A binder to this site on the toxin CcdB faces a mixed chemical problem: it must cover nonpolar side chains spread over loops and strands while accommodating the polar backbone between them.

Target sequence: MEQYCAYENTGSGKKVFPYLINLQHPVANVLKHILVAPVIEQNQLPDTQPPTKICPVITIAGQTYIVMTHMMAGLPQKELGKRVADLTADRAALRDAIAFLINGY

Starting antibody Fv: VH: QVQLQQSGPRLVRPSQTLSLTCAISGDSINKFLVYWSWIRQSPSRGLEWLGRTYAPRPGGNDYAVSVKSRITVNPDTSRNQFTLQLNSVTPEDTALYYCARTDESEVFDAFDYWGQGTLVTVSS VL: QSALTQPASVSGSPGQSITISCTGTSSDVSKGRRVTWYQQHPDKAPKVLLYYNSKRPSGVSSRFSGSKSGNTASLTISGLQAEDQADYHCSSYADFFTLVFGGGTKLTVL

Here is the predicted structure of the unmutated complex.
Amino acid sequence: MEQYCAYENTGSGKKVFPYLINLQHPVANVLKHILVAPVIEQNQLPDTQPPTKICPVITIAGQTYIVMTHMMAGLPQKELGKRVADLTADRAALRDAIAFLINGY
Amino acid sequence: QVQLQQSGPRLVRPSQTLSLTCAISGDSINKFLVYWSWIRQSPSRGLEWLGRTYAPRPGGNDYAVSVKSRITVNPDTSRNQFTLQLNSVTPEDTALYYCARTDESEVFDAFDYWGQGTLVTVSS
Amino acid sequence: QSALTQPASVSGSPGQSITISCTGTSSDVSKGRRVTWYQQHPDKAPKVLLYYNSKRPSGVSSRFSGSKSGNTASLTISGLQAEDQADYHCSSYADFFTLVFGGGTKLTVL
Repeated sequence: MEQYCAYENTGSGKKVFPYLINLQHPVANVLKHILVAPVIEQNQLPDTQPPTKICPVITIAGQTYIVMTHMMAGLPQKELGKRVADLTADRAALRDAIAFLINGY
Repeated sequence: QVQLQQSGPRLVRPSQTLSLTCAISGDSINKFLVYWSWIRQSPSRGLEWLGRTYAPRPGGNDYAVSVKSRITVNPDTSRNQFTLQLNSVTPEDTALYYCARTDESEVFDAFDYWGQGTLVTVSS
Repeated sequence: QSALTQPASVSGSPGQSITISCTGTSSDVSKGRRVTWYQQHPDKAPKVLLYYNSKRPSGVSSRFSGSKSGNTASLTISGLQAEDQADYHCSSYADFFTLVFGGGTKLTVL
């Protein structure tokens, strides 16, 4: 599992949250669980102006998604399906969202 | 079938801590995309969301501003339950207390399962 | 106070249609936000009637419909029946992390 890559959600909620972003640094690959954040299409959000500092906007296969960073969780590795995107270009935004959620800055 | 069973004292004296427990069957408290909330109801204020826990993320609690200084909601994954602690209660905290579930992946922000309710009276 | 305003009471006769409003207090709270409607009979927990403004859960009658225009969501009950006499509540996210309920509406079937 590669950090800052998107994978298919094979578990419950896949209709609304089709992909999971691996946020976990490979140093922790000995762990059975992987820290992930789900993504949702922008038109499925409760409002049209998400707090992009916390929930960055990304693109997967030409479609716009919102990273629901506040819903991150540790999941069993088996719940991730195929890799569908490399989001390394979004690393700074993803890292900053995590830092802001945890530290407030 | 999801069921939420509440327990806890029905009478609490002013300045004490109100403590309630919600036991979950047919679902898991540590479930991805699922939040577990406490809600209360009184004639004067109607339904009032108090707070929630999201057990998959440590520190995954959100609280209403009105009670944030006095409330704690704790998950207990080993017992598949979660608790409400509301400190320094006054008679204005007298209400019917519910626990409830939100599954963001199914019904978005709707509370689709509720506990049976516990009428808590705060009186000396 | 509630960020969602509902009328305190409404009434109607059997067979009529009635509408209950739920109005946000600012454009940030109400724009794009999803509204959930609950029905609550006496001594019972609330039951989801509509979610995401207008979606009905399995088992909810098509007599219940919802809409949203600007910062106001509306619940419409057509073909009013005696068992529709209940309290009706709306809810929404107040901000990204917190939820609020409207003040509630008592429906009386005359």

The effects of substitutions on binding, like the structures themselves, are computed rather than measured. Binder residues carry the prefix H: (heavy chain) or L: (light chain), target residues have none, and numbering is sequential along each chain. Each trial alters the parent sequence, meaning the best design so far.

## Trial 1: L:P57A

L:P57, in CDR-L2, has no persistent contact with the target. In predicted binding, the L:P57A variant falls far below the parent sequence. It cannot be placed reliably on CcdB, a result the contacts do not explain.

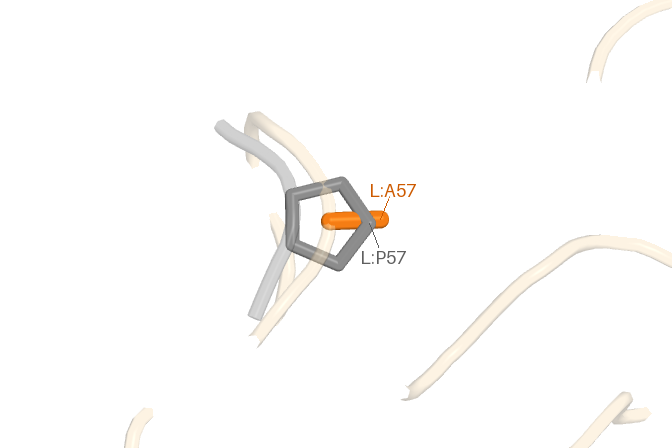
L:P57A is laid onto the parent's pose, with the old side chain gray and the new one orange; target residues, blue in close-ups, are too distant to appear. These views use one predicted model apiece and draw its polar contacts as dashes; the text follows the consensus of the predictions, so the two can differ.

## Trial 2: L:F96Q

L:F96, in CDR-L3, rests against P51, C55 and H70. L:F96Q is expected to leave the binder holding the target much less tightly. No dependable binding mode emerges, possibly because a flexible, polar amide is a poor replacement for a ring on this largely nonpolar patch.

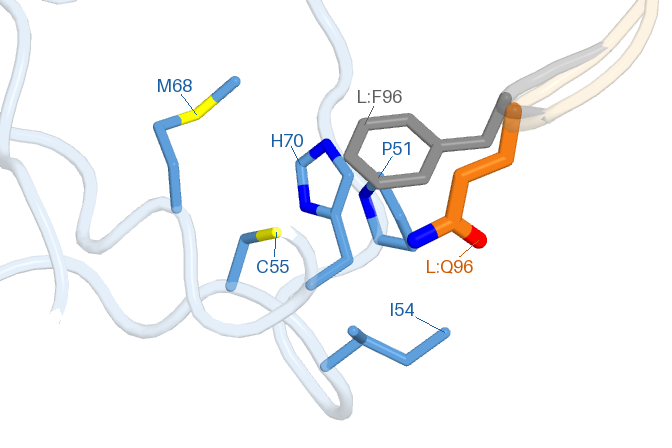
L:F96Q is laid onto the parent's pose beside target P51, I54, C55, M68 and H70.

## Trial 3: L:R34L

Consider L:R34L, which replaces a CDR-L1 arginine that hydrogen-bonds to the Q44 backbone and lies against P46. It severely hurts predicted binding. The modelled complex becomes uncertain. Leucine lacks arginine's reach, charge and side-chain hydrogen-bond donors, any of which could matter here.

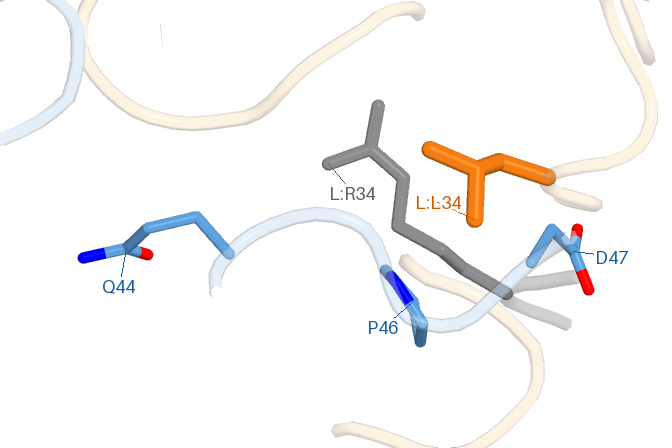
L:R34L is shown with target Q44, P46 and D47.

## Trial 4: H:L33P

H:L33, in CDR-H1, touches F17, P38 and M71. The H:L33P variant outperforms the parent sequence in predicted binding and is carried forward. Proline keeps F17 and M71 but gives up P38. Its neighbour H:F32 exchanges contact with L20 for F17 and gains a backbone hydrogen bond to S12. By restricting the backbone, proline may favor a loop shape that suits this surface.

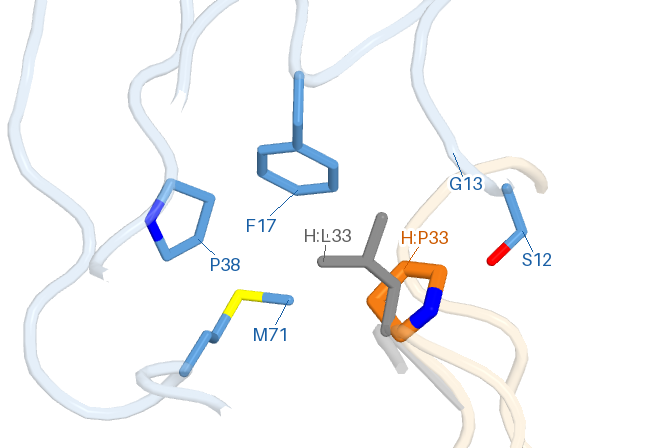
H:L33P is shown with target S12, G13, F17, P38 and M71.

## Trial 5: H:Y54N

H:Y54, in CDR-H2, packs against M71 and hydrogen-bonds to its backbone. With H:Y54N, the binder is predicted to hold the target far less tightly. Its position on CcdB is poorly defined. Asparagine can form hydrogen bonds, but is probably too short to reproduce the tyrosine's bond and packing together.

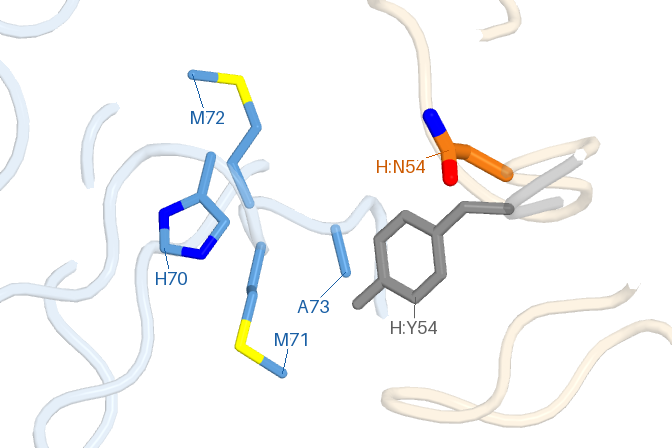
H:Y54N is laid onto the parent's pose beside target H70, M71, M72 and A73.

## Trial 6: H:F32L

H:F32L changes a CDR-H1 residue that contacts F17 and P38 and bonds to S12 through its backbone. The substitution greatly weakens computed binding. No trustworthy arrangement of the complex results. Since leucine is also hydrophobic, the ring's size or flatness may be what counts.

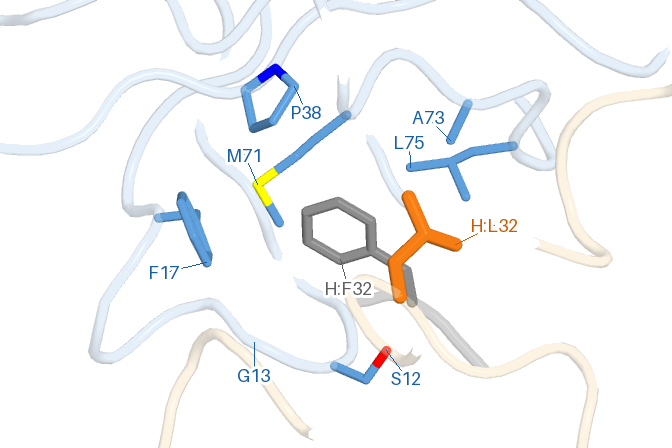
H:F32L is laid onto the parent's pose near target S12, F17, P38, A73 and L75.

## Trial 7: H:F32M

H:F32M puts a flexible thioether in place of the same ring beside F17 and P38. This variant's modelled binding falls far short of the parent sequence's. Again the interface is too uncertain to describe. Together with the leucine result, this suggests that nonpolar character alone is insufficient here.

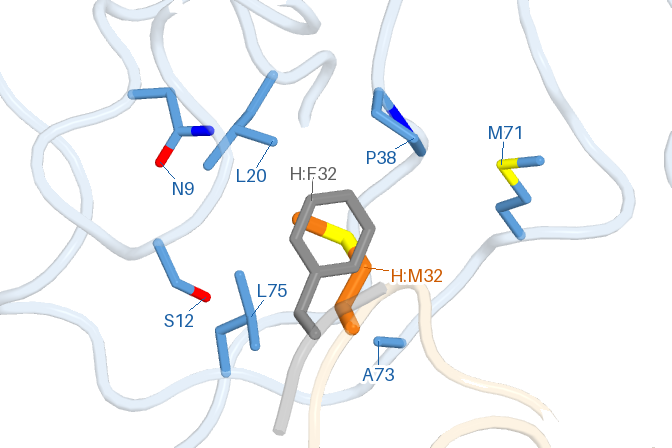
H:F32M is shown with target L20, P38, M71, A73 and L75.

## Trial 8: H:A110L

H:A110, in CDR-H3, makes no sustained contact with CcdB. H:A110L is expected to leave the binder holding the target more tightly, and it joins H:L33P in the parent sequence. Leucine forms no lasting target contact either, while H:E104 loses its packing against M71. The contacts do not account for the gain, although a larger side chain might support the loop internally.

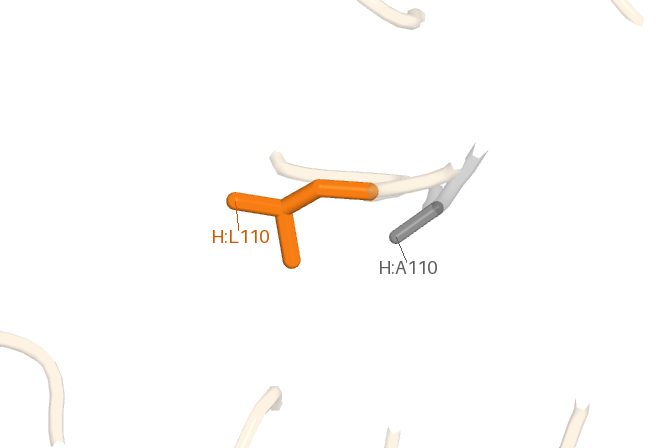
H:A110L is shown with no target residue near enough to draw.

## Trial 9: H:E104Y

Consider H:E104Y, at a CDR-H3 glutamate that now only grazes V16, F17 and M71. It greatly helps predicted binding and is retained. Tyrosine settles against F17 and M71, while H:Y54 gains a hydrogen bond to the M72 backbone and L:R33 meets T48. An aromatic ring probably suits this hydrophobic patch better than a carboxylate, which is costly to remove from water.

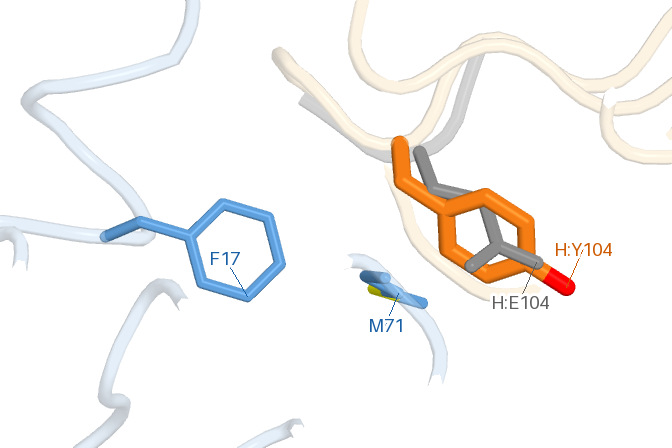
H:E104Y is shown with target F17 and M71.

## Trial 10: H:P33T

H:P33 contacts F17 in the current parent sequence. The H:P33T variant underperforms that parent in predicted binding by a wide margin. Threonine still touches F17, and L:R34 gains a hydrogen bond to the L45 backbone, but H:F32 loses A73 and H:Y54 loses its bond to M72. Proline's advantage over both leucine and threonine plausibly lies in loop conformation.

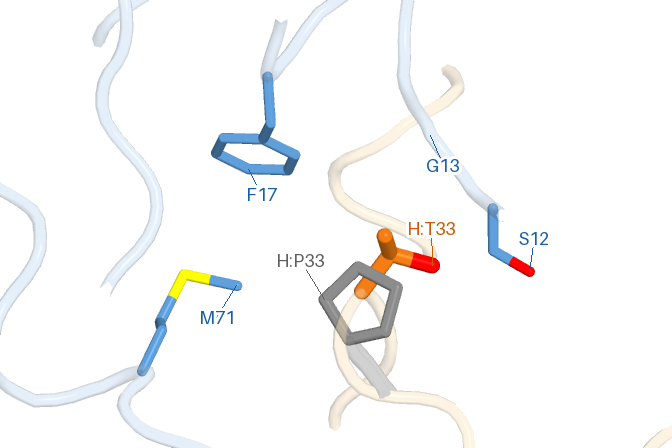
H:P33T is shown with target S12, G13, F17 and M71.

## Trial 11: L:P57A

L:P57A recurs, now on a parent sequence with three heavy-chain substitutions, where the proline still has no stable target contact. The binder is expected to hold the target about as tightly as before, and the substitution is not adopted. Alanine also stays clear of the interface. The contrast with trial 1 suggests that tolerance depends on the rest of the sequence.

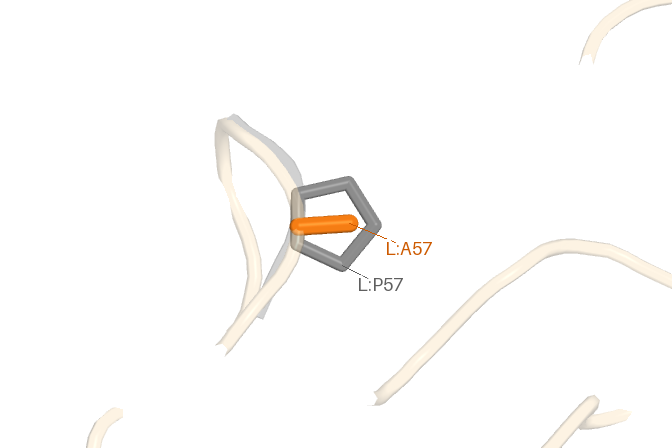
L:P57A is shown with no target residue within drawing range.

## Trial 12: H:R57Q

H:R57Q replaces a CDR-H2 arginine that hydrogen-bonds to the H70 backbone and lies along H70, M72 and L101. It sharply reduces computed binding. The variant has no well-defined placement on the target. Glutamine, shorter and neutral, may be unable to span these residues and still reach the backbone.

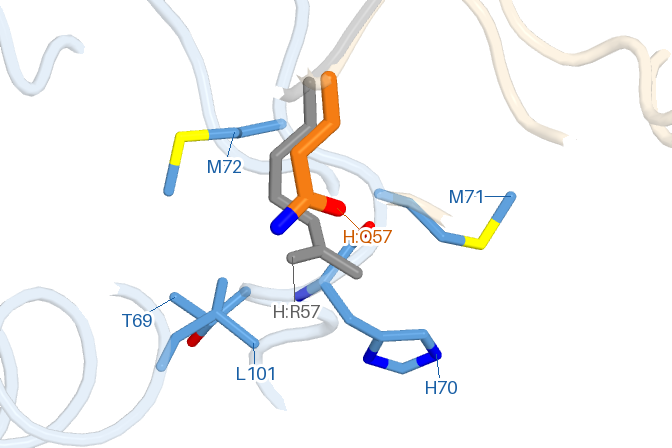
H:R57Q is shown with target T69, H70, M71, M72 and L101.

## Trial 13: L:F97H

L:F97, in CDR-L3, covers P51, I54 and H70. The L:F97H variant's predicted binding trails far behind that of the parent sequence. Histidine keeps no consistent target contact, L:F96 loses L45, and H:Y54 loses its bond to M72, although H:F32 gains a backbone bond to S12. The smaller, more polar ring is probably a poor match for the proline and isoleucine surfaces.

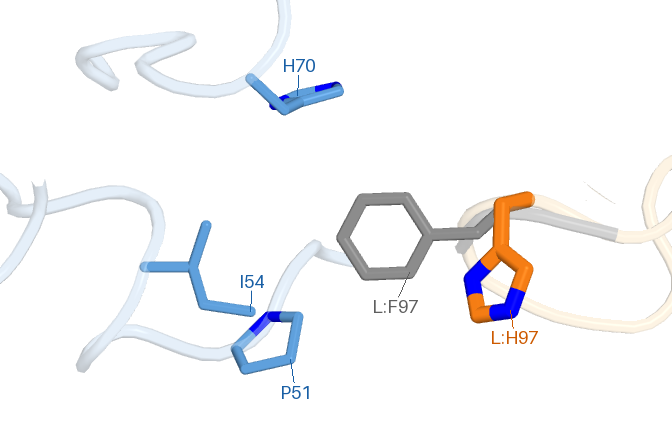
L:F97H is shown with target P51, I54 and H70.

## Trial 14: L:F96V

L:F96 now sits among L45, P50, P51, C55, M68 and H70. L:F96V is predicted to leave the binder much more weakly bound. Valine retains only P51 and H70. Elsewhere, H:F32 loses A73, L:Y93 loses P46 and H:Y54 loses its bond to M72, while backbone hydrogen bonds form from H:F32 to S12 and from L:R33 to T48. Both valine and glutamine probably lack the broad nonpolar face needed to fill this space.

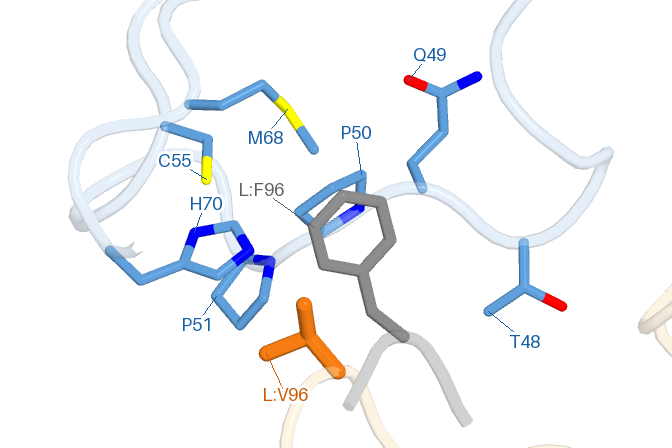
L:F96V is shown with target T48, P50, P51, C55, M68 and H70.

## Trial 15: H:F108Y

Consider H:F108Y, which adds a hydroxyl to a CDR-H3 ring touching V16, F17, I40, L45, P46 and M68. It makes little difference to predicted binding, so the parent sequence stands. Tyrosine keeps only P46 and M68, while L:R34 gains a hydrogen bond to the L45 backbone. That bond may offset the reduced packing.

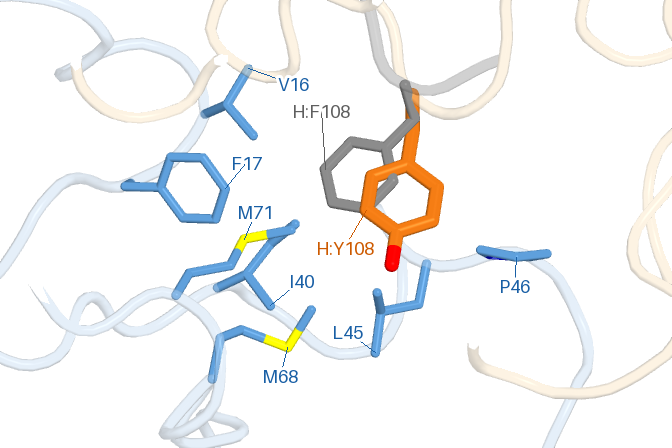
H:F108Y is shown with target V16, F17, I40, L45, P46 and M68.

## Resulting design and site preferences

The best design overall combines H:L33P, H:A110L and H:E104Y. Its predicted binding is far better than that of the starting Fv, and its interface is modelled with confidence.

Final sequence: VH: QVQLQQSGPRLVRPSQTLSLTCAISGDSINKFPVYWSWIRQSPSRGLEWLGRTYAPRPGGNDYAVSVKSRITVNPDTSRNQFTLQLNSVTPEDTALYYCARTDYSEVFDLFDYWGQGTLVTVSS VL: QSALTQPASVSGSPGQSITISCTGTSSDVSKGRRVTWYQQHPDKAPKVLLYYNSKRPSGVSSRFSGSKSGNTASLTISGLQAEDQADYHCSSYADFFTLVFGGGTKLTVL

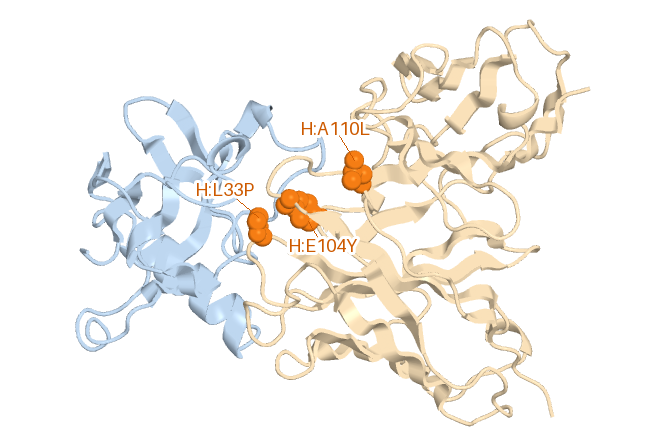
The whole final complex shows the target in pale blue and the binder in pale orange, with side chains that differ from the start as orange spheres.

The predictions favor large aromatic side chains over the nonpolar patches of CcdB. L:F96 and L:F97 cover the region around P51, I54 and H70; H:F32 covers P38, A73 and L75; and H:Y104 meets F17 and M71. At H:108, beside P46 and M68, phenylalanine and tyrosine serve about equally. Along the backbone from H70 to M72, the predictions favor long side chains that both pack and donate hydrogen bonds, as H:Y54 and H:R57 do. They also prefer arginine to leucine at L:34, beside P46. Proline at H:33 and leucine at H:110 are favored as well, perhaps because they shape the contacting loops.

The changes to avoid, by the same predictions, are smaller or more polar replacements for the CDR-L3 phenylalanines, nonaromatic residues at H:32, short amides at H:54 or H:57, loss of the proline at H:33, and a carboxylate at H:104 facing F17 and M71.